Sequence changes in a minibinder modelled against a putative ATPase

The target was a putative ATPase from the spotted fever group, represented by a sequence that may be a single domain of the protein: MVIFGLYYLRDKQKREVDLVITKDNQPWILVEAKVSDSTVSSSLKYFHELLKPEFSFQVIQNKQAISGSCFDKPGLWIVPAITFLSQLV

The starting design was a minibinder of 65 residues: DEDEKKAKLKIKVGGEDVYFWPIRIRPVSSSSSSSSSVVVEVDGPKDVLDLDPELLLALYKLVNQ

Modelled complex:
Amino acid sequence: MVIFGLYYLRDKQKREVDLVITKDNQPWILVEAKVSDSTVSSSLKYFHELLKPEFSFQVIQNKQAISGSCFDKPGLWIVPAITFLSQLV
Amino acid sequence: DEDEKKAKLKIKVGGEDVYFWPIRIRPVSSSSSSSSSVVVEVDGPKDVLDLDPELLLALYKLVNQ
Repeated sequence: MVIFGLYYLRDKQKREVDLVITKDNQPWILVEAKVSDSTVSSSLKYFHELLKPEFSFQVIQNKQAISGSCFDKPGLWIVPAITFLSQLV
Repeated sequence: DEDEKKAKLKIKVGGEDVYFWPIRIRPVSSSSSSSSSVVVEVDGPKDVLDLDPELLLALYKLVNQ
């Protein structure tokens, strides 16, 4: 049986990620939600490298986000919200 | 600050202190919602997540599998 958890994440430098999904109490997926910013959040990138989750998504809630689906870091993506939602079903 | 001392979970990762605050997602109990909707509750210094309702609903379904 797999246990999922949801957390808001912050450090002493006030860097934050909107959502951390844990799988069996381990960081599994980081999610940062933006309306239309196609530039990767520096906090998301920082915590992706620190926590080493399987994936990190910057989810763009405007359907006109057309940045590449993958950056130079494995598992770090900028995707439209519709694309991200299709991964959860 | 003092709000950081109230974190629900503190983990040291690579020499950094990282604070985790549980998120609870609950369905809206309105009997005539036009669509399935949920609300988010965060017990921490940031009370609001500005996330798309469809994203929140998908996360609710994920954690309640």

The site centred on a target strand running through L6, Y7, Y8, L9 and R10, which paired with the binder's second strand through backbone hydrogen bonds. Around it lay hydrophobic target residues, including L19, I21, F47, L50 and F84, and the polar K12, E16, D18 and Q61. All structures and outcomes were computed, and nothing was measured in a laboratory. Each variant was built from the best design so far, called the reference, and compared with it. Mutations always refer to the binder.

The first variant carried S29P, at a loop serine with no consistent target contact. Predicted binding was essentially unchanged, and the starting design remained the reference. The proline also stayed clear of the target, so stiffening this loop apparently mattered little, although binder E4 gained a salt bridge to target K12.

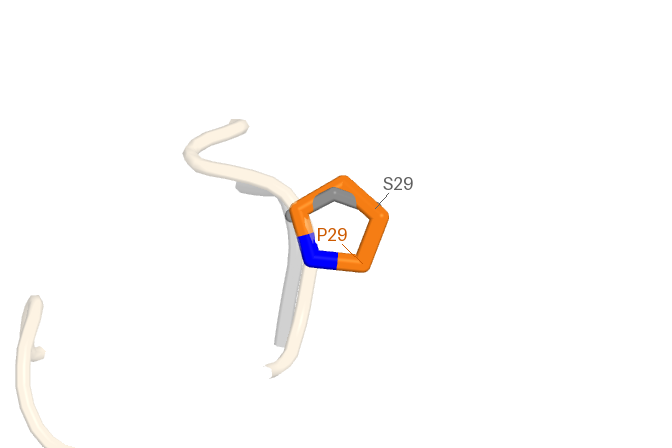
S29P in close-up, with no target residue near enough to draw; close-ups show the old side chain in gray, the new one in orange and target residues in blue. Throughout, dashed lines are the polar contacts of just the one model drawn; a bond that most other predictions lack is treated as absent in the text.

L62V shortened a leucine in the binder's second helix that rested against target F4. The mutation was predicted to be tolerated, without advantage, and was not kept. The valine met target L88 instead, and one hydrophobic contact probably compensated for the other.

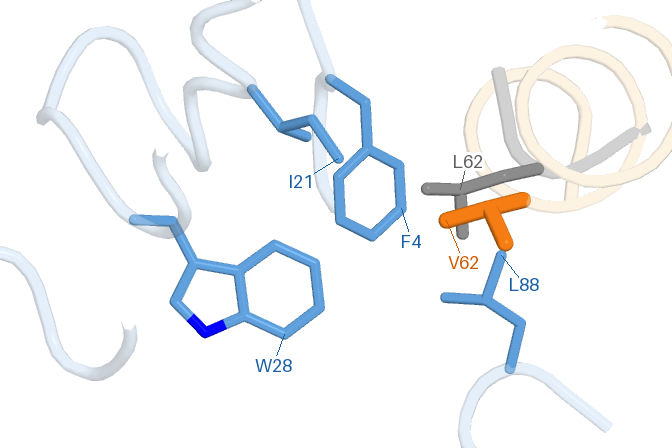
L62V with target F4, I21, W28 and L88.

F20W and K46Y were introduced together. Binder F20, in the second strand, lay against target Y7, L9 and V20, while the loop residue K46 touched target Y8 and formed a salt bridge with target E16. The variant scored level with the reference and was set aside. The tryptophan kept the phenylalanine's partners and reached target L51, whereas the tyrosine kept Y8 but lost the salt bridge. A gain may have offset a loss, or both mutations may have been neutral.

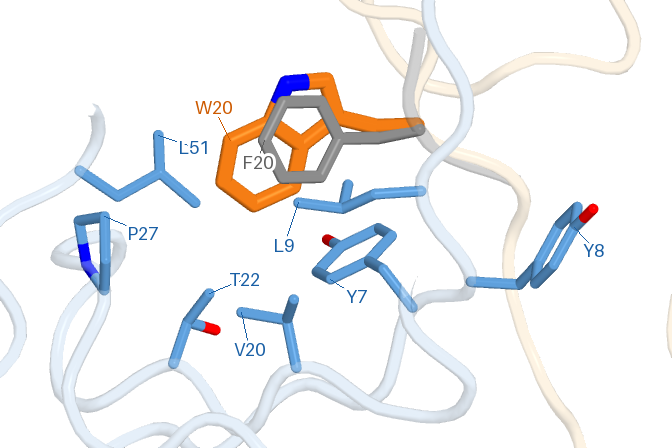
F20W among target Y7, L9, V20, P27 and L51.

L51V altered a binder loop leucine that only grazed target D18, A33 and Q61. Predicted binding was stronger, and this variant became the reference. The valine settled against target L19 and A33, suggesting that a compact, branched side chain fitted this hydrophobic spot better. Elsewhere, binder I11 gained target P27, while binder L55 and L62 lost target L85 and F4, respectively.

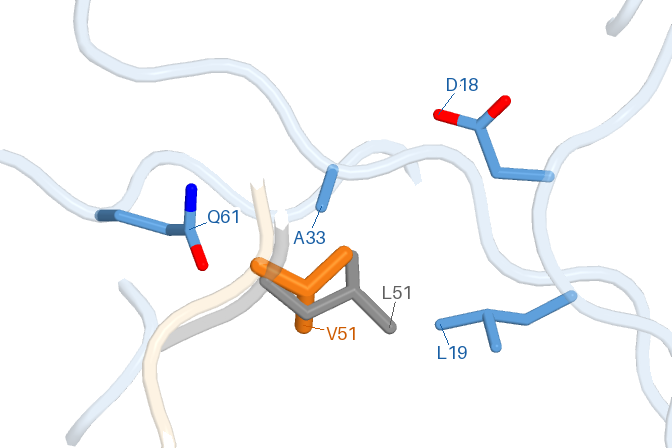
L51V beside target D18, L19, A33 and Q61.

The next variant combined L9F and L55N. Binder L9, in the first strand, was in marginal contact with target N25, and L55, in the second helix, leaned on target F84. The calculation disfavored the pair. The phenylalanine reached target Y7, and the asparagine lay against L85 rather than F84. A polar amide is a poor match for such an oily surface, which could explain the loss, but neither mutation was tested alone.

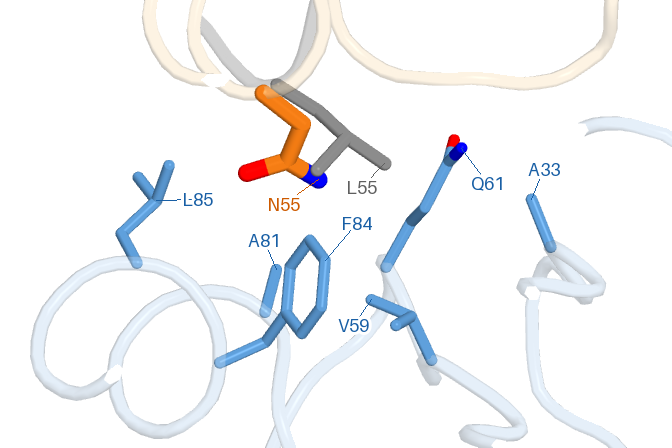
L55N with target V59, Q61, F84 and L85.

I23E placed a charge in the binder's second strand, where the isoleucine made a backbone hydrogen bond with target L6 and nestled against L6, Y7 and Y8. It was predicted to be severely damaging. The variant could no longer be placed on the target with confidence, so its contacts were unknown. Burying a carboxylate among these leucine and tyrosine side chains would probably cost much and undermine the strand pairing.

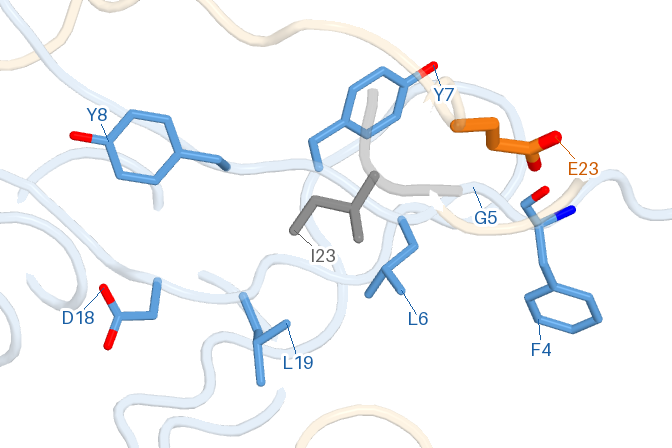
I23E laid onto the earlier design's pose, near target L6, Y7, Y8 and L19.

E16I was paired with L55A. Binder E16, in the second strand, sat near the like charge of target D11 and formed a salt bridge with target R15, while L55 contacted target F84. The variant scored below the reference. The isoleucine found target L50 and the alanine still touched F84, but binder K46 lost its salt bridge to target E16, and binder D52 its hydrogen bond to target Q61. Both variants that replaced L55 had thus fared worse, consistent with a need for hydrophobic bulk there, although each carried a second mutation.

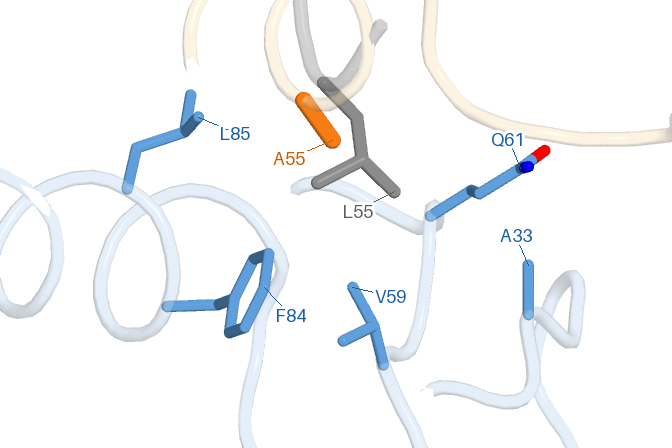
L55A with target A33, V59, F84 and L85.

D17P and V42I followed. Binder D17, in the second strand, only brushed target D11 and K12 in the reference, and V42, in the third strand, touched target Y8. The combination was computed to be favorable, and both mutations were carried forward. The proline lay against target K12, whereas the isoleucine had only slight contact with Y8. Proline may have steadied the backbone and removed an acid from the neighborhood of D11, but the credit could not be divided between the mutations.

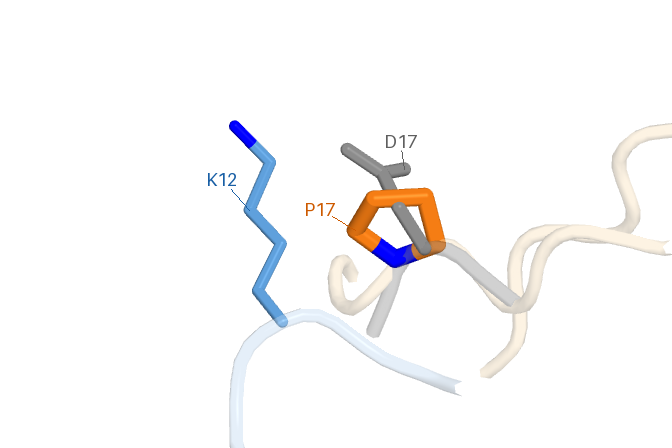
D17P next to target K12.

W21Y changed a second-strand tryptophan that shared a backbone hydrogen bond with target Y8 and lay against both Y8 and R10. Predicted binding was weaker. The tyrosine preserved the hydrogen bond and the Y8 contact but no longer reached R10, and binder V51 lost target L19. The larger indole ring was probably needed to span the tyrosine and the arginine.

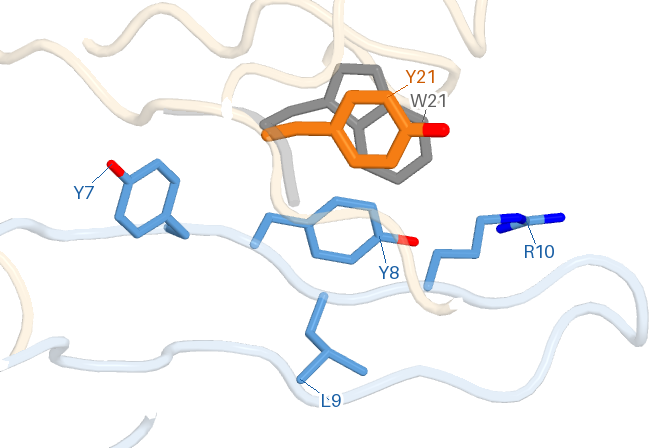
W21Y with target Y7, Y8, L9 and R10.

I23W and K46V were then combined. Binder I23 was hydrogen-bonded to target L6 and contacted L6, Y7 and Y8, while K46 touched Y8 and now formed salt bridges with both target E16 and D18. The variant scored far below the reference. The tryptophan kept the old contacts, reached target L19 and hydrogen-bonded to the backbone of Y7 and D18, while the valine retained only Y8. Binder I25, P45 and L49 lost their respective contacts with target L6, R10 and D18. Crowding by the large ring, the missing salt bridges or both may have outweighed the new contacts.

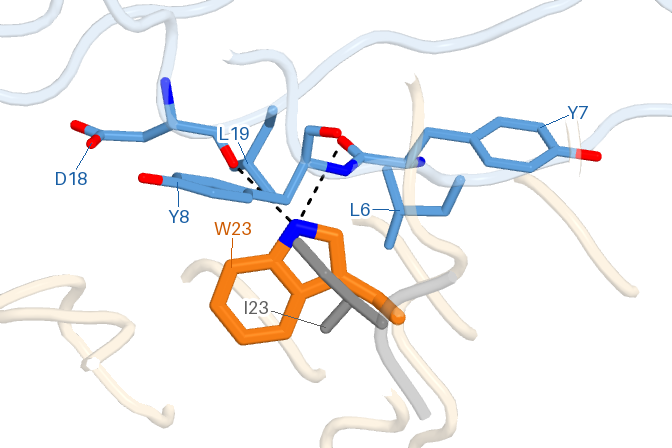
I23W among target L6, Y7, Y8, D18 and L19.

R24H replaced a second-strand arginine that had no persistent contact with the target. The calculation favored it, and it entered the reference. The histidine made no persistent contact either, and the only gain was between binder L9 and target Y7. The contacts offered no clear explanation, although an indirect effect on the binder's own sheet was possible.

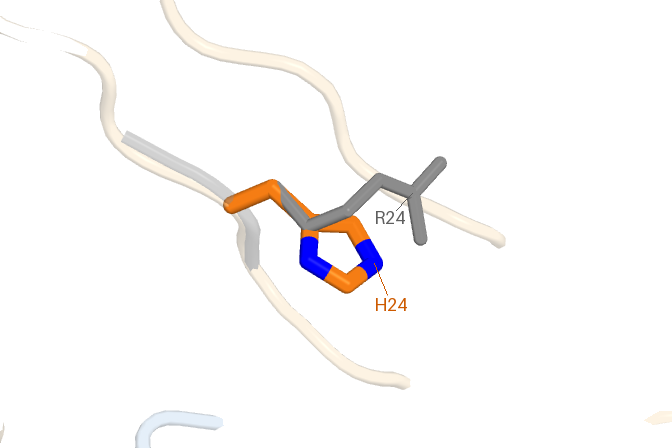
R24H, with no target residue close enough to be drawn.

V18M was tried together with I23E, both in the second strand. Binder V18 sat against target L9 and F47, and I23 against target L6, Y7 and Y8. Predicted binding was much weaker, and no reliable binding arrangement emerged. Because I23E alone had already done the same in an earlier background, the result revealed little about methionine at position 18.

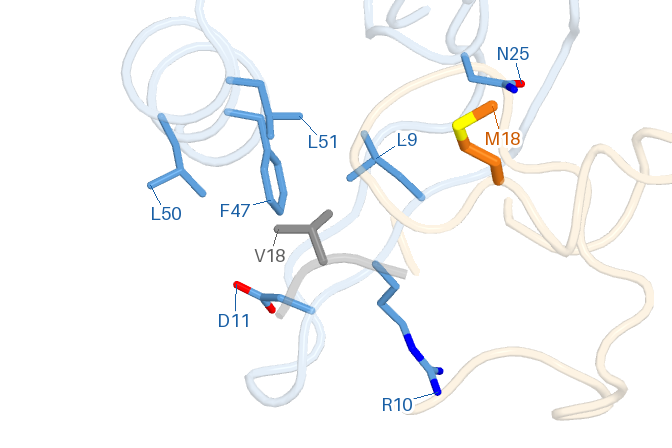
V18M laid onto the earlier design's pose, near target L9, F47, L50 and L51.

W21Y was revisited in the reference containing H24, where the tryptophan still bonded to the backbone of target Y8 and touched Y8 and R10. The mutation was computed to be unfavorable. As before, the tyrosine held Y8 and gave up R10, and this time binder K46 also lost its salt bridge to target D18. The recurring loss of R10 supported the inference that ring size mattered here.

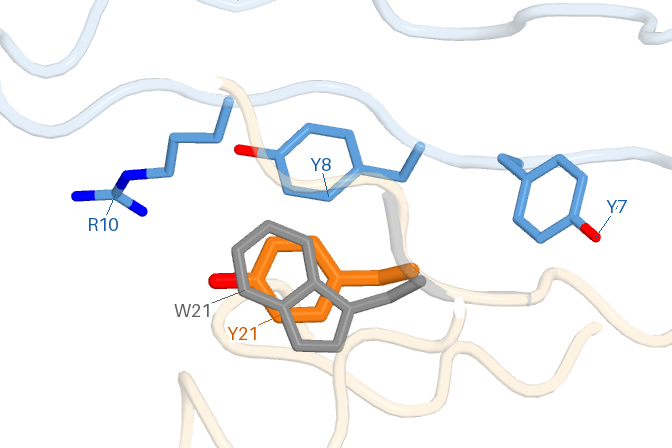
W21Y beside target Y7, Y8 and R10.

E16K was combined with I42V, a return to the starting residue. Binder E16 lay close to the similarly charged target D11, and I42 made only glancing contact with target Y8. The pair was predicted to be neutral, and the reference stood. The lysine skimmed target Y46 and L50 and the valine regained Y8, while binder L9 lost target Y7 and binder D50 lost a hydrogen bond to target Q61. Any relief of charge repulsion was apparently small or cancelled by other changes.

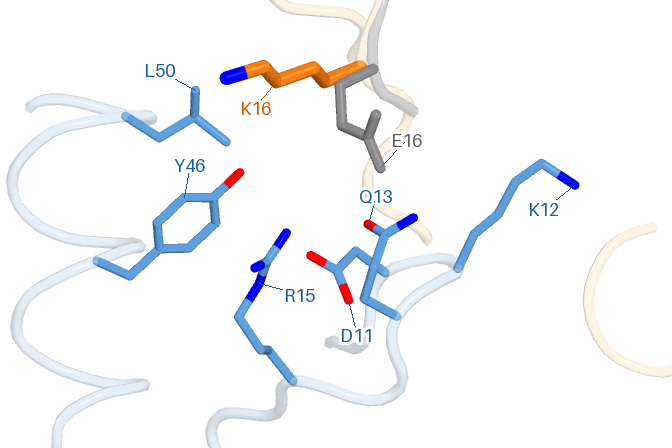
E16K with target D11, K12, R15, Y46 and L50.

Another variant carried E16Q and I23T, altering the binder acid near target D11 and the isoleucine that rested on target L6, Y7 and Y8. It was strongly disfavored by the calculation, and its position on the target became uncertain. Threonine is branched like isoleucine but smaller and polar, so it probably served this hydrophobic patch poorly. The result with I23E made it the likelier cause, although E16Q could not be excluded.

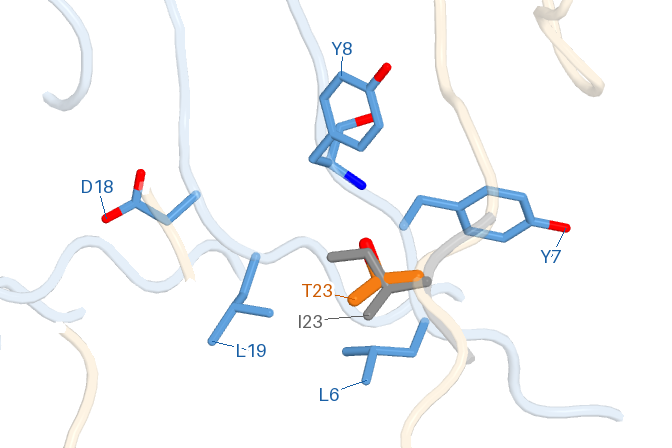
I23T with target L6, Y7, Y8, D18 and L19.

E4D and D52N were chemically conservative mutations. Binder E4, in the first helix, formed a salt bridge with target K12, and the loop residue D52 touched target Q61 and hydrogen-bonded to it through the backbone. Together they were computed to be highly unfavorable. The aspartate at position 4 had no lasting target contact, presumably being too short, and the asparagine only grazed Q61. Binder K8, L9 and F20 also lost target Y7, N25 and P27, respectively. Either mutation, or both, could have loosened the interface.

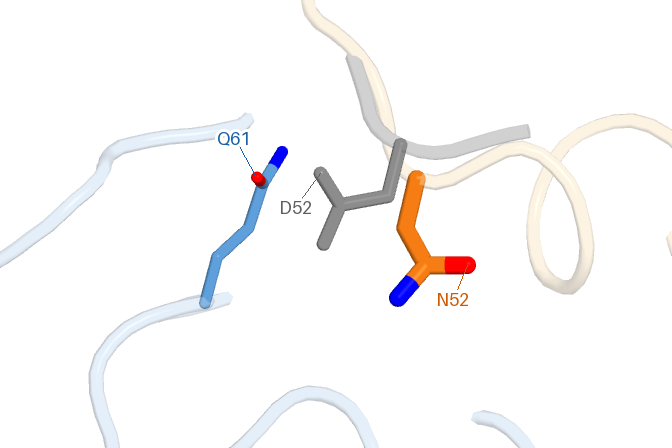
D52N next to target Q61.

K46I changed only the binder lysine that lay against target Y8 and paired with target E16 and D18. Predicted binding was far weaker. The isoleucine kept none of these contacts, and binder V51 lost target L19. Lysine appeared well suited because its long chain could follow the aromatic ring while its charged tip met the acids. Charge was probably not the whole explanation, since tyrosine, which kept Y8, had been tolerated alongside F20W in the starting design. Both variants with a shorter, branched residue here had fared much worse.

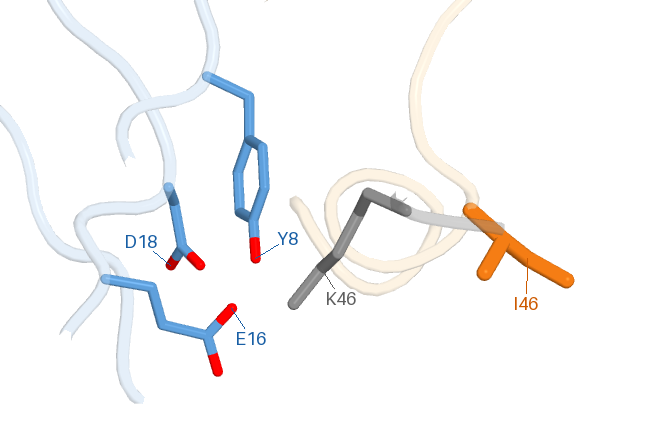
K46I with target Y8, E16 and D18.

L59V shortened a leucine in the binder's second helix that contacted target L19, I21 and F84. The variant scored below the reference. The valine kept I21 and touched target L6 but lost L19 and F84, and the salt bridge from binder K46 to target D18 disappeared. Leucine's longer reach probably filled this hydrophobic hollow better, and valine is also less suited to a helix.

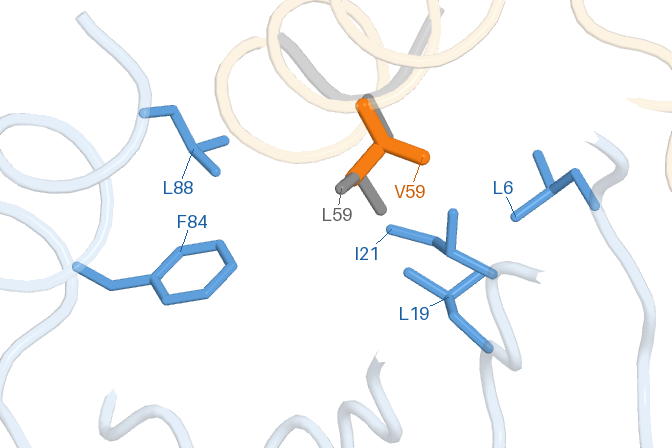
L59V among target L6, L19, I21, F84 and L88.

E16K was also tested with V48S. Binder E16 was still near the negative charge of target D11, and the loop residue V48 had no regular target contact. The pair was predicted to be advantageous and became the reference. The lysine again only skimmed target Y46 and L50, and the serine remained away from the target. Removing the repulsion or making the loop more polar may have helped, but no new close contact explained the gain. As E16K had been neutral alongside I42V, it could not be given sole credit.

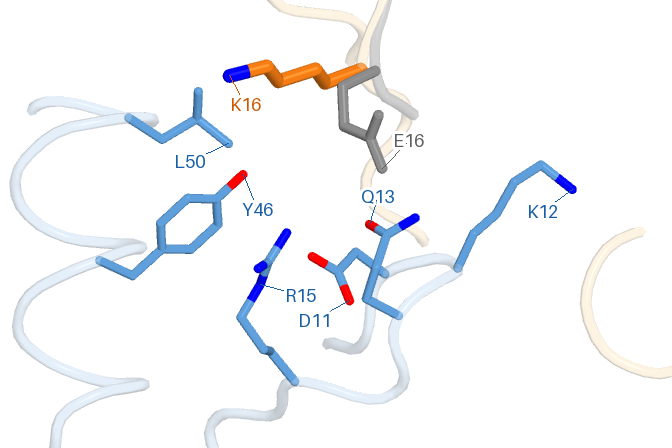
E16K near target D11, R15, Y46 and L50.

This variant was the best overall, carrying E16K, D17P, R24H, V42I, V48S and L51V. Its predicted binding was far stronger than that of the starting design, and its interface was modelled with confidence. Its sequence was: DEDEKKAKLKIKVGGKPVYFWPIHIRPVSSSSSSSSSVVVEIDGPKDSLDVDPELLLALYKLVNQ

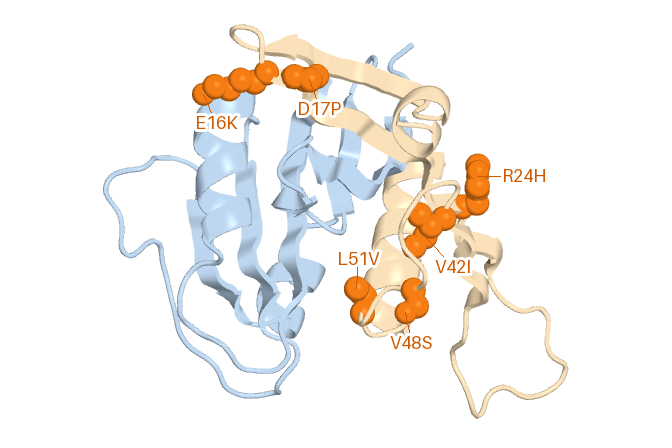
The whole final complex, with the target in pale blue, the binder in pale orange and the side chains that differ from the start as orange spheres.

Overall, the predictions favored a binder that paired its second strand with target L6, Y8 and R10 through the backbones of I23, W21 and Y19. They favored isoleucine at binder position 23 against target L6, Y7 and Y8, and tryptophan at 21 to span Y8 and R10. On the adjoining hydrophobic surface, the preferred residues were a compact valine at 51 against target L19 and A33, leucine at 59 against L19, I21 and F84, and probably leucine at 55 against F84. Lysine at binder position 46 best matched target Y8, E16 and D18. Binder E4 and D52, facing target K12 and Q61, also seemed worth retaining, although they were only changed together.

The calculations argued against an acid at binder position 23 and, less directly, against polar or oversized residues there. They also disfavored smaller side chains at 21 and 59 and branched hydrophobic residues at 46. Positions 29 and 62 accepted the changes tried. H24, the pair P17 and I42, and the pair K16 and S48 were favored for reasons the contacts left largely open.